User: The target is a DUF3081 domain-containing protein from Mammaliicoccus: MDKTRLVNLANDLMIKQIYSGLECSIGTWLFDDGTFSIQLTHLDDRYEYNNETLRIYEWQSDEQILSTFEQMKDVIAGERLITNE

The starting design is a 93-residue minibinder: SRQLEAFIALAADYYGISPDEVREAIREAAAETPGLTETRFLRAIESEFFDATLFSPLSFGELAAKMVKSASRLPGVGEQMQRLFDKLEARRQ

Computed backbone of the complex, before any changes:
């Protein structure tokens, strides 16, 4: 996925977070080669360590990126918890 | 990277081995297990380590388990991460 498109996904997640009221953190991690990842950390006591994280790496396929992005949206909407399924 | 070096130092201390032995275990786990290239695996370790420590203090065992669980959301990466910790345990002094 091109970098501008990926940045737009991150922005969309941040907007959704702000209006959702969900206890979560959204951010990016910049690697030394200039690539980055997007992460969503959801804080909830139903998790074993009271939080879980979904992550998108820039080098993933478009299909993997968009699939994780849909999951992130579902979590922010309160429709599911983060799972390995 | 600062976070990757922090992980290597913490693991070396926990297992009683040298940082170079931790680096070797990382290379072996990536080479032996289908998943990410070594370079991408190092980046996964860096980011997963940062995430695991960000919102709560964890013991090393809890941190390792959390890193494996989170990495398992990517094809093959959970297995690479588990293989890393298995190799570190085998090297424990």
């Amino acid at each position: 996925m091109d970098k501008t498109r990926l940045v737009n996904l991150a922005n969309d997640l941040m907007i959704k977070q702000i209006y959702s009221g969900l206890e979560c953190s959204i951010g990016t991690w910049l690697f030394d080669d200039g690539t980055f990842s997007i992460q969503l950390t959801h804080l909830d006591d139903r998790y074993e360590y009271n939080n879980e994280t979904l992550r998108i790496y820039e080098w993933q396929s478009d299909e993997q990126i968009l699939s994780t992005f849909e999951q992130m949206k579902d979590v922010i909407a309160g429709e599911r918890l983060i799972t390995n399924e | 990277s600062r976070q990757l070096e922090a992980f290597i130092a913490l693991a070396a201390d926990y297992y009683g081995i040298s940082p170079d032995e931790v680096r070797e275990a990382i290379r072996e786990a990536a080479a032996e297990t289908p998943g990410l290239t070594e370079t991408r695996f190092l980046r996964a370790i860096e980011s997963e380590f940062f995430d695991a420590t960000l919102f709560s203090p964890l013991s090393f065992g809890e941190l390792a388990a959390k890193m494996v669980k989170s990495a398992s959301r990517l094809p093959g990466v959970g297995e690479q991460m588990q293989r890393l910790f298995d190799k570190l345990e085998a090297r424990r002094q």

Where do they meet?

Reply: The binder's third and fourth helices and their connecting loop cover the target's strands and nearby loops. Helix 3 faces target Trp29, Phe31, Arg55, Tyr57 and Trp59; the loop reaches Thr41, Leu43 and Tyr49; helix 4 meets Tyr49, Asn51, Glu52 and Asn84. All structures and effects on binding are computed, not measured.

User: Binder Phe55 rests on target Ser25, Thr41 and Leu43, and binder Lys66 on target Tyr49 and Asn51. Tell me if mutating phenylalanine 55 to tyrosine and lysine 66 to glutamine compromises binding.

Reply: Yes, predicted binding is compromised. Tyrosine hydrogen-bonds to target Ser25, while glutamine keeps Asn51 but loses Tyr49. Either mutation could be responsible. The parent sequence, meaning the best design so far, changes only when a variant improves on it.

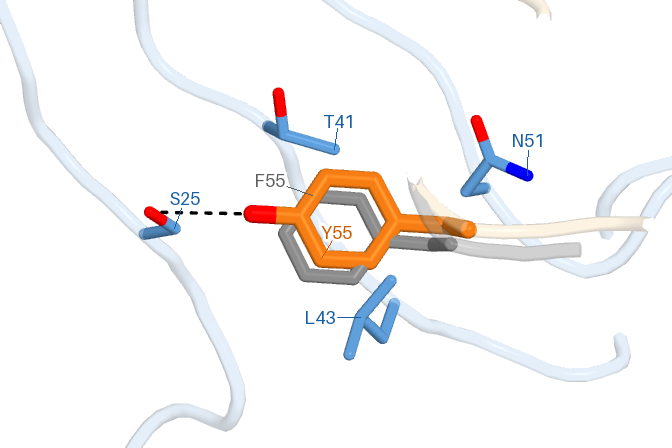
Phenylalanine 55 (gray) becomes tyrosine (orange) beside target Ser25, Thr41, Leu43 and Asn51 (blue). The close-ups each come from a single predicted structure, whose polar contacts are dashed; the text follows the consensus of the predictions, so the two can differ.

User: What happens if we go with lysine 66 to threonine alone, at that Tyr49 and Asn51 contact?

Reply: Predicted binding gets weaker. Threonine only grazes target Tyr49 and loses the Asn51 hydrogen bond, probably because it is too short.

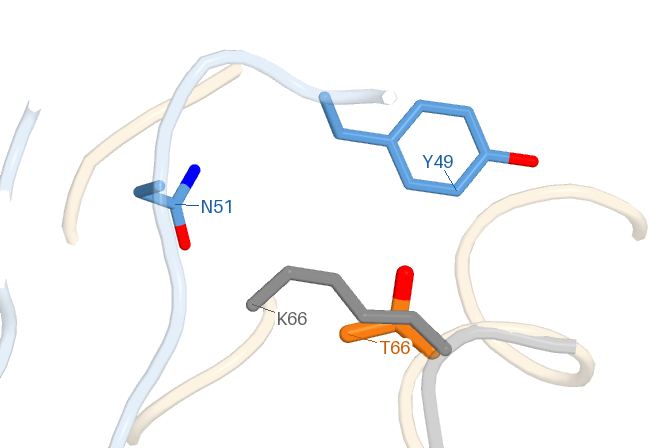
Lysine 66 becomes threonine near target Tyr49 and Asn51.

User: Binder Arg40 lies against target Trp59, and binder Phe50 against Trp29. Which direction does binding move with arginine 40 to glutamine plus phenylalanine 50 to arginine?

Reply: Upward, in the prediction, and both enter the parent sequence. Each keeps its tryptophan partner. Arginine may form a cation–π interaction with target Trp29 despite the like charge of nearby Arg55, but neither mutation can be credited alone.

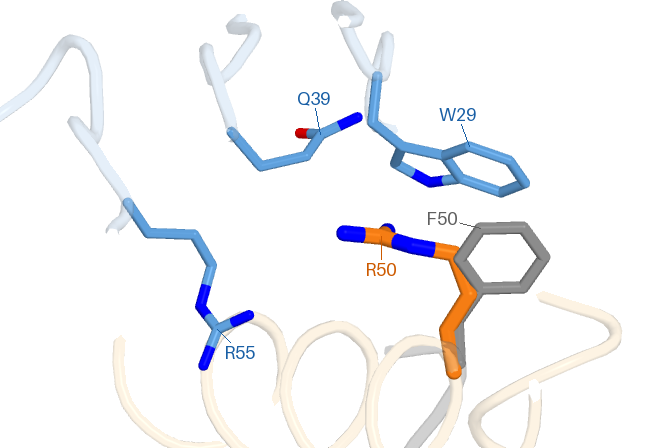
Phenylalanine 50 becomes arginine near target Trp29 and Arg55.

User: Binder Arg43 contacts target Phe31 and Trp59. True or false: relative to the parent sequence, arginine 43 to histidine would favor binding.

Reply: True, as modelled, so it carries forward. Histidine stays against target Phe31 and hydrogen-bonds to Trp59; a compact polar ring seems to suit this aromatic patch.

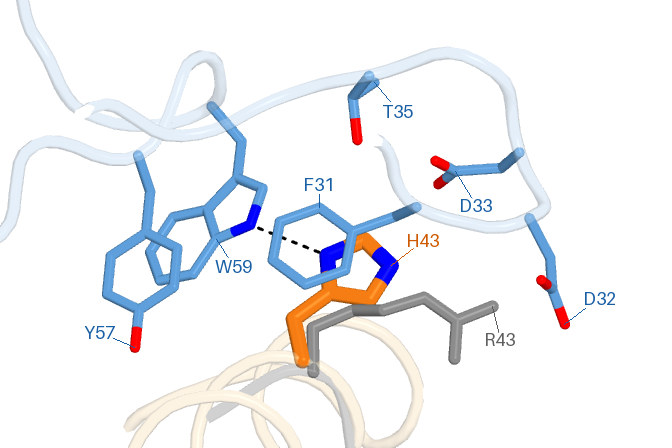
Arginine 43 becomes histidine among target Phe31, Asp33, Thr35 and Trp59.

User: What would you expect from arginine 50 to tryptophan, against target Trp29, with leucine 58 to glutamine, against Tyr49?

Reply: Expect much weaker binding. Tryptophan still meets target Trp29, but glutamine lets go of Tyr49. Losing either the charge or the hydrophobic contact could matter.

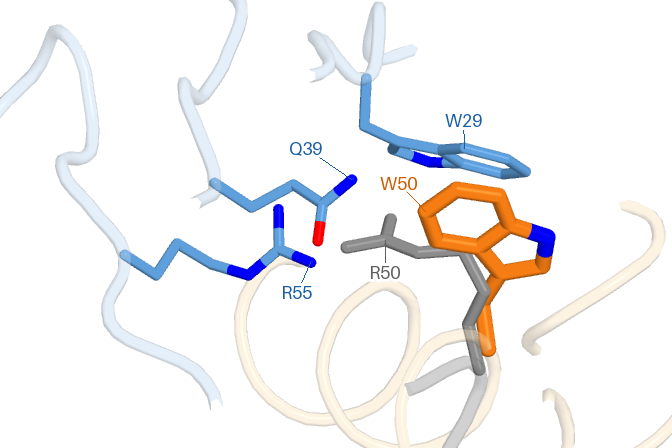
Arginine 50 becomes tryptophan near target Trp29 and Arg55.

User: Binder Phe49 has no lasting target contact. Tell me if phenylalanine 49 to tyrosine compromises binding.

Reply: No, predicted binding is about the same. Tyrosine finds no target partner either, which probably explains why. The parent sequence keeps phenylalanine.

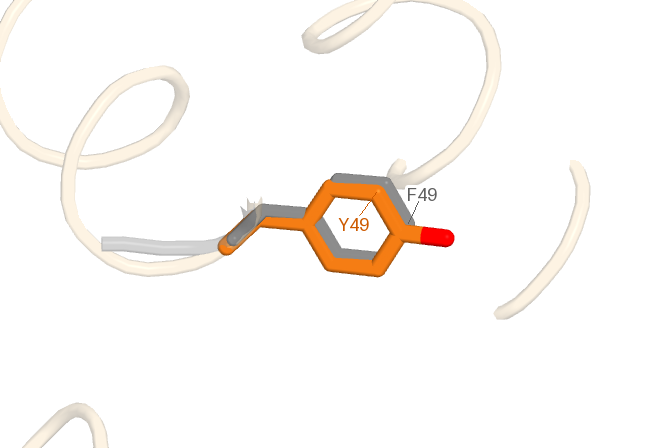
Phenylalanine 49 becomes tyrosine, with no target residue close enough to draw.

User: Binder Ser47 touches target Tyr57, and binder Lys69 hydrogen-bonds through its backbone to Asn84. What happens with serine 47 to glutamine and lysine 69 to proline?

Reply: Computed binding gets much weaker. Glutamine reaches target Trp29, Phe31, Arg55 and Tyr57, and the Asn84 bond survives. Proline may strain helix 4, or glutamine may crowd the interface.

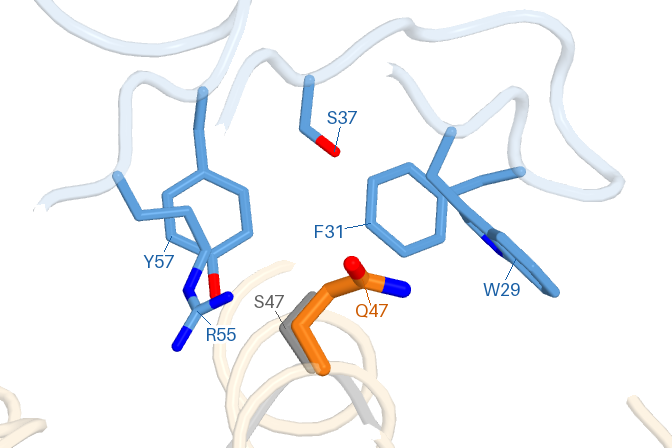
Serine 47 becomes glutamine among target Trp29, Phe31, Arg55 and Tyr57.

User: Which way does binding move with glutamine 40 to methionine, on target Trp59, and arginine 50 to proline, on Trp29?

Reply: Sharply downward, by prediction. Methionine retains target Trp59, but proline leaves Trp29, and binder Asp51 loses its salt bridge to target Arg55. Proline plausibly distorts helix 3, though methionine's share is unknown.

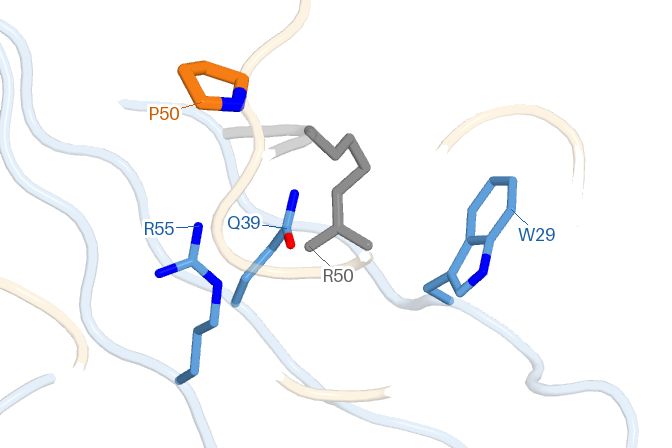
Arginine 50 becomes proline, shown with target Trp29 and Arg55.

User: True or false: lysine 69 to threonine, at the backbone contact with target Asn84, would favor binding.

Reply: False; predicted binding is essentially unaffected, and lysine stays. The hydrogen bond persists, presumably because it needs no particular side chain.

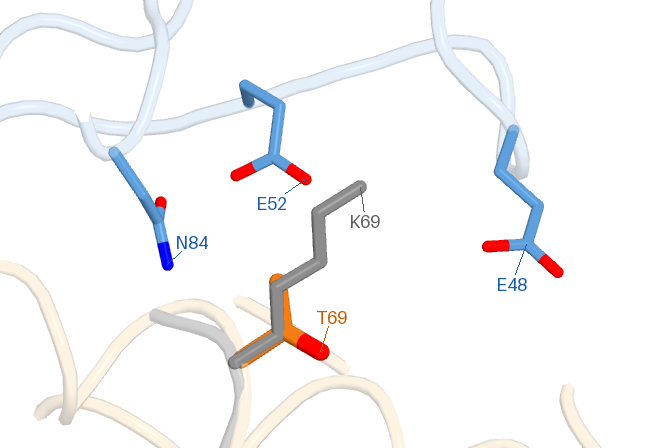
Lysine 69 becomes threonine near target Glu48, Glu52 and Asn84.

User: Binder Ala44 just brushes target Tyr57, while binder Ala65 has no consistent partner. What would you expect from alanine 44 to asparagine with alanine 65 to serine?

Reply: Expect stronger binding, probably; both join the parent sequence. Asparagine's amide hydrogen-bonds to target Tyr57, while serine remains unengaged. The new bond is the likelier cause, though it isn't isolated.

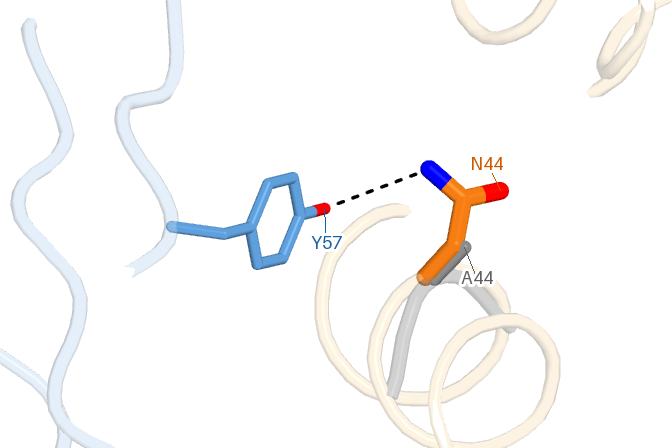
Alanine 44 becomes asparagine beside target Tyr57.

User: Tell me if arginine 50 to tyrosine, on target Trp29, plus glutamate 62 to tyrosine, on Tyr49, compromises binding.

Reply: Yes, severely, in the prediction. Both rings keep those partners, but binder His43 loses target Asp33 and Thr35. Helix 3 may sit differently, through either mutation.

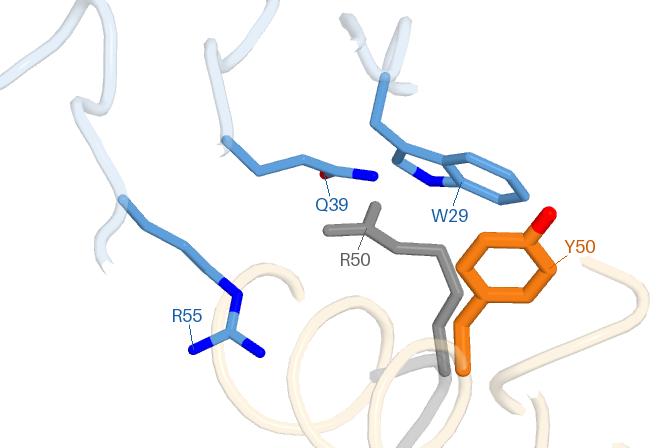
Arginine 50 becomes tyrosine near target Trp29 and Arg55.

User: What happens if we go with arginine 50 to histidine alone, again at target Trp29?

Reply: Predicted binding gets much weaker. Histidine still touches Trp29, but binder contacts with target Ser25, Thr35 and Thr53 drop away. Touching the tryptophan seems insufficient; arginine's reach or charge probably matters.

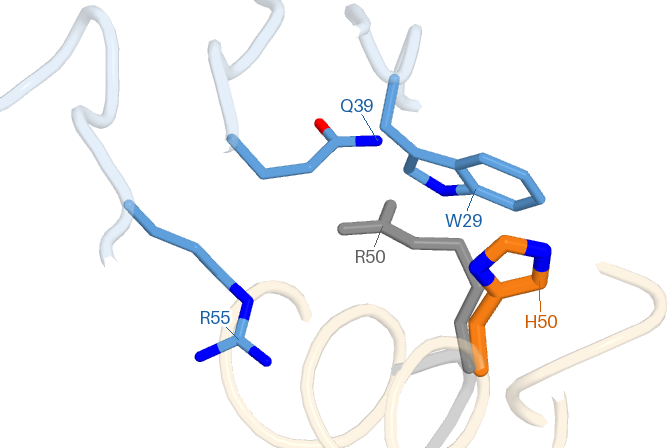
Arginine 50 becomes histidine near target Trp29 and Arg55.

User: Binder Leu58 leans on target Tyr49. Which direction does binding move with leucine 58 to lysine?

Reply: Steeply downward, as computed. Lysine fails to settle against Tyr49, suggesting that this ring needs a hydrophobic partner here.

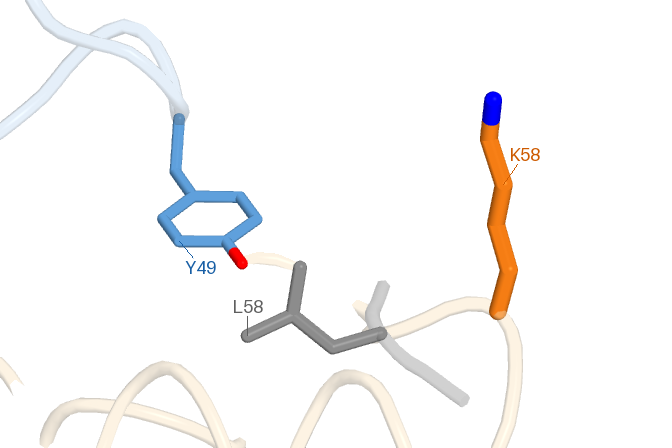
Leucine 58 becomes lysine, shown with target Tyr49.

User: Binder Glu46 hydrogen-bonds to target Trp29 and touches Phe31; binder Phe55 covers target Ser25, Thr41 and Leu43. True or false: glutamate 46 to valine with phenylalanine 55 to threonine would favor binding.

Reply: False; the pair strongly disfavors predicted binding. Valine keeps only target Phe31, and threonine trades the ring's contacts for Asn51. The lost hydrogen bond and the uncovered patch could both contribute.

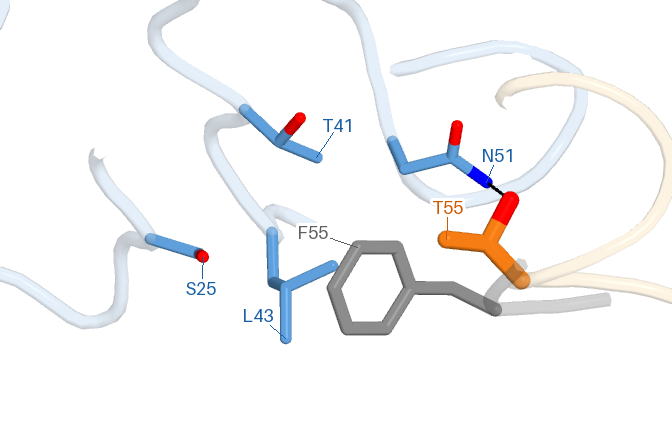
Phenylalanine 55 becomes threonine, shown with target Ser25, Thr41, Leu43 and Asn51.

User: What would you expect from returning arginine 50 to phenylalanine, on target Trp29, with glutamate 62 to glutamine, on Tyr49?

Reply: Expect much weaker binding. Both contacts remain, though binder Ser56 loses its hydrogen bond to target Asn51. This fits a preference for arginine at 50, but removing glutamate's charge may also cost something.

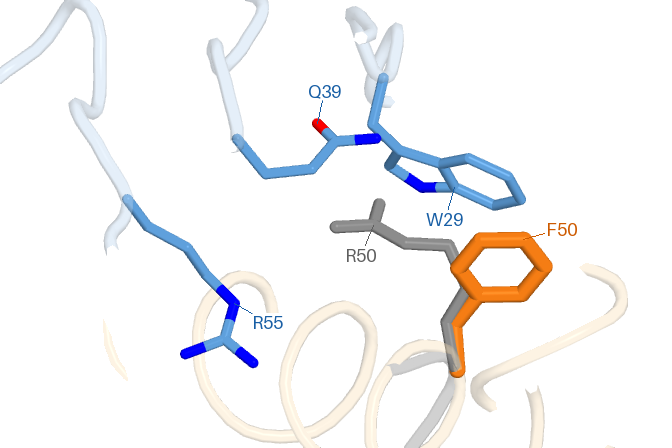
Arginine 50 becomes phenylalanine near target Trp29 and Arg55.

User: Binder Ser1 bonds through its backbone to target Asp32. Binder Arg73 forms a salt bridge with target Glu52 and contacts Thr53, Ile82, Thr83 and Asn84. Tell me if serine 1 to lysine plus arginine 73 to asparagine compromises binding.

Reply: Yes, modelled binding suffers greatly. Lysine rests against target Asp32; asparagine keeps the hydrogen bond to Thr53's backbone and touches Leu54, but loses arginine's other partners. That shrunken network is the likelier cause, although the mutations aren't separated.

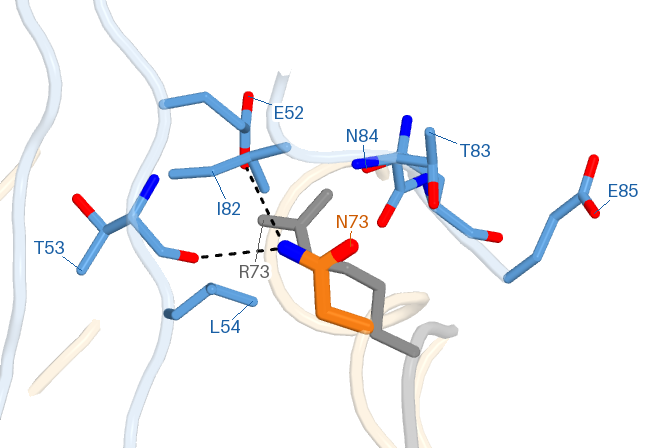
Arginine 73 becomes asparagine, shown with target Glu52, Thr53, Leu54 and Asn84.

User: What happens with glutamate 46 to alanine, at target Trp29 and Phe31, plus lysine 66 to arginine, at Tyr49 and Asn51?

Reply: Predicted binding gets weaker. Arginine preserves both of lysine's contacts while alanine keeps neither of glutamate's, which points tentatively to position 46.

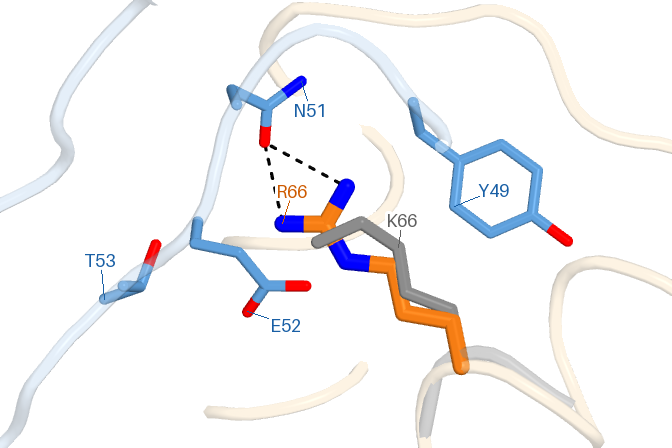
Lysine 66 becomes arginine near target Tyr49 and Asn51.

User: Binder Glu62 lies on target Tyr49, and binder Ser72 skims Asn84. Which direction does binding move with glutamate 62 to phenylalanine and serine 72 to threonine?

Reply: Far downward, by prediction. Phenylalanine keeps target Tyr49, and threonine only brushes Thr53 and Asn84. Some helix 3 contacts rearrange, but the local contacts don't explain the drop.

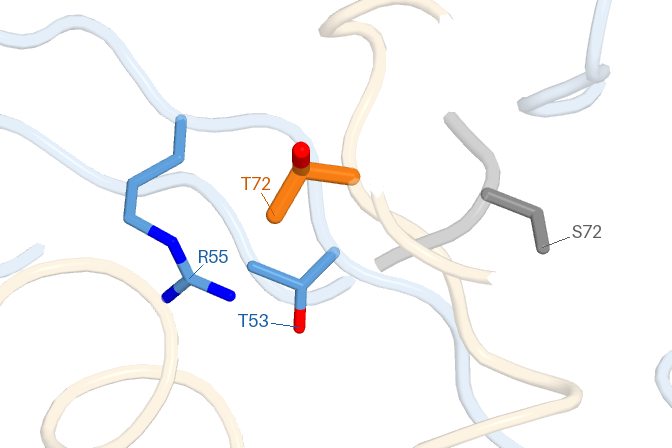
Serine 72 becomes threonine near target Thr53 and Arg55, with the old binder overlaid on the new pose.

User: Which design comes out best?

Reply: The one combining arginine 40 to glutamine, arginine 43 to histidine, alanine 44 to asparagine, phenylalanine 50 to arginine and alanine 65 to serine: SRQLEAFIALAADYYGISPDEVREAIREAAAETPGLTETQFLHNIESEFRDATLFSPLSFGELASKMVKSASRLPGVGEQMQRLFDKLEARRQ

It is predicted to bind far better than the start, with a confidently modelled interface.

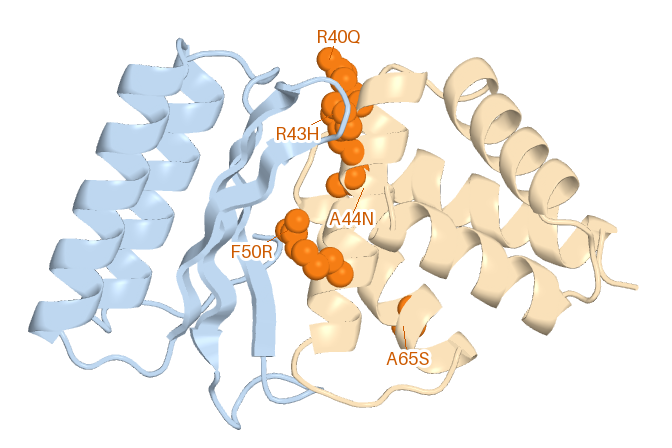
The final complex shows the target in pale blue and the binder in pale orange, with mutated side chains as orange spheres.

User: So what does this target want from a binder?

Reply: Along helix 3, the predictions favor polar side chains against the target's aromatic rings: histidine at 43 for Phe31 and Trp59, arginine at 50 for Trp29, and probably asparagine at 44 and glutamate at 46 to hydrogen-bond with Tyr57 and Trp29. Acidic residues at 48 and 51 pair with target Arg55.

In the binder's loop, they favor hydrophobic residues: leucine at 58 for target Tyr49, and probably phenylalanine at 55 for Thr41 and Leu43. Helix 4 appears to need long, positive side chains, at 66 for target Tyr49 and Asn51 and at 73 for Glu52 and Asn84.

Binder position 49 tolerates tyrosine, and 69 threonine. The predictions argue against rings at 50, lysine at 58 and a short residue at 66. Helical prolines and replacements for binder Glu62 also look unfavorable, though that evidence comes only from paired mutations.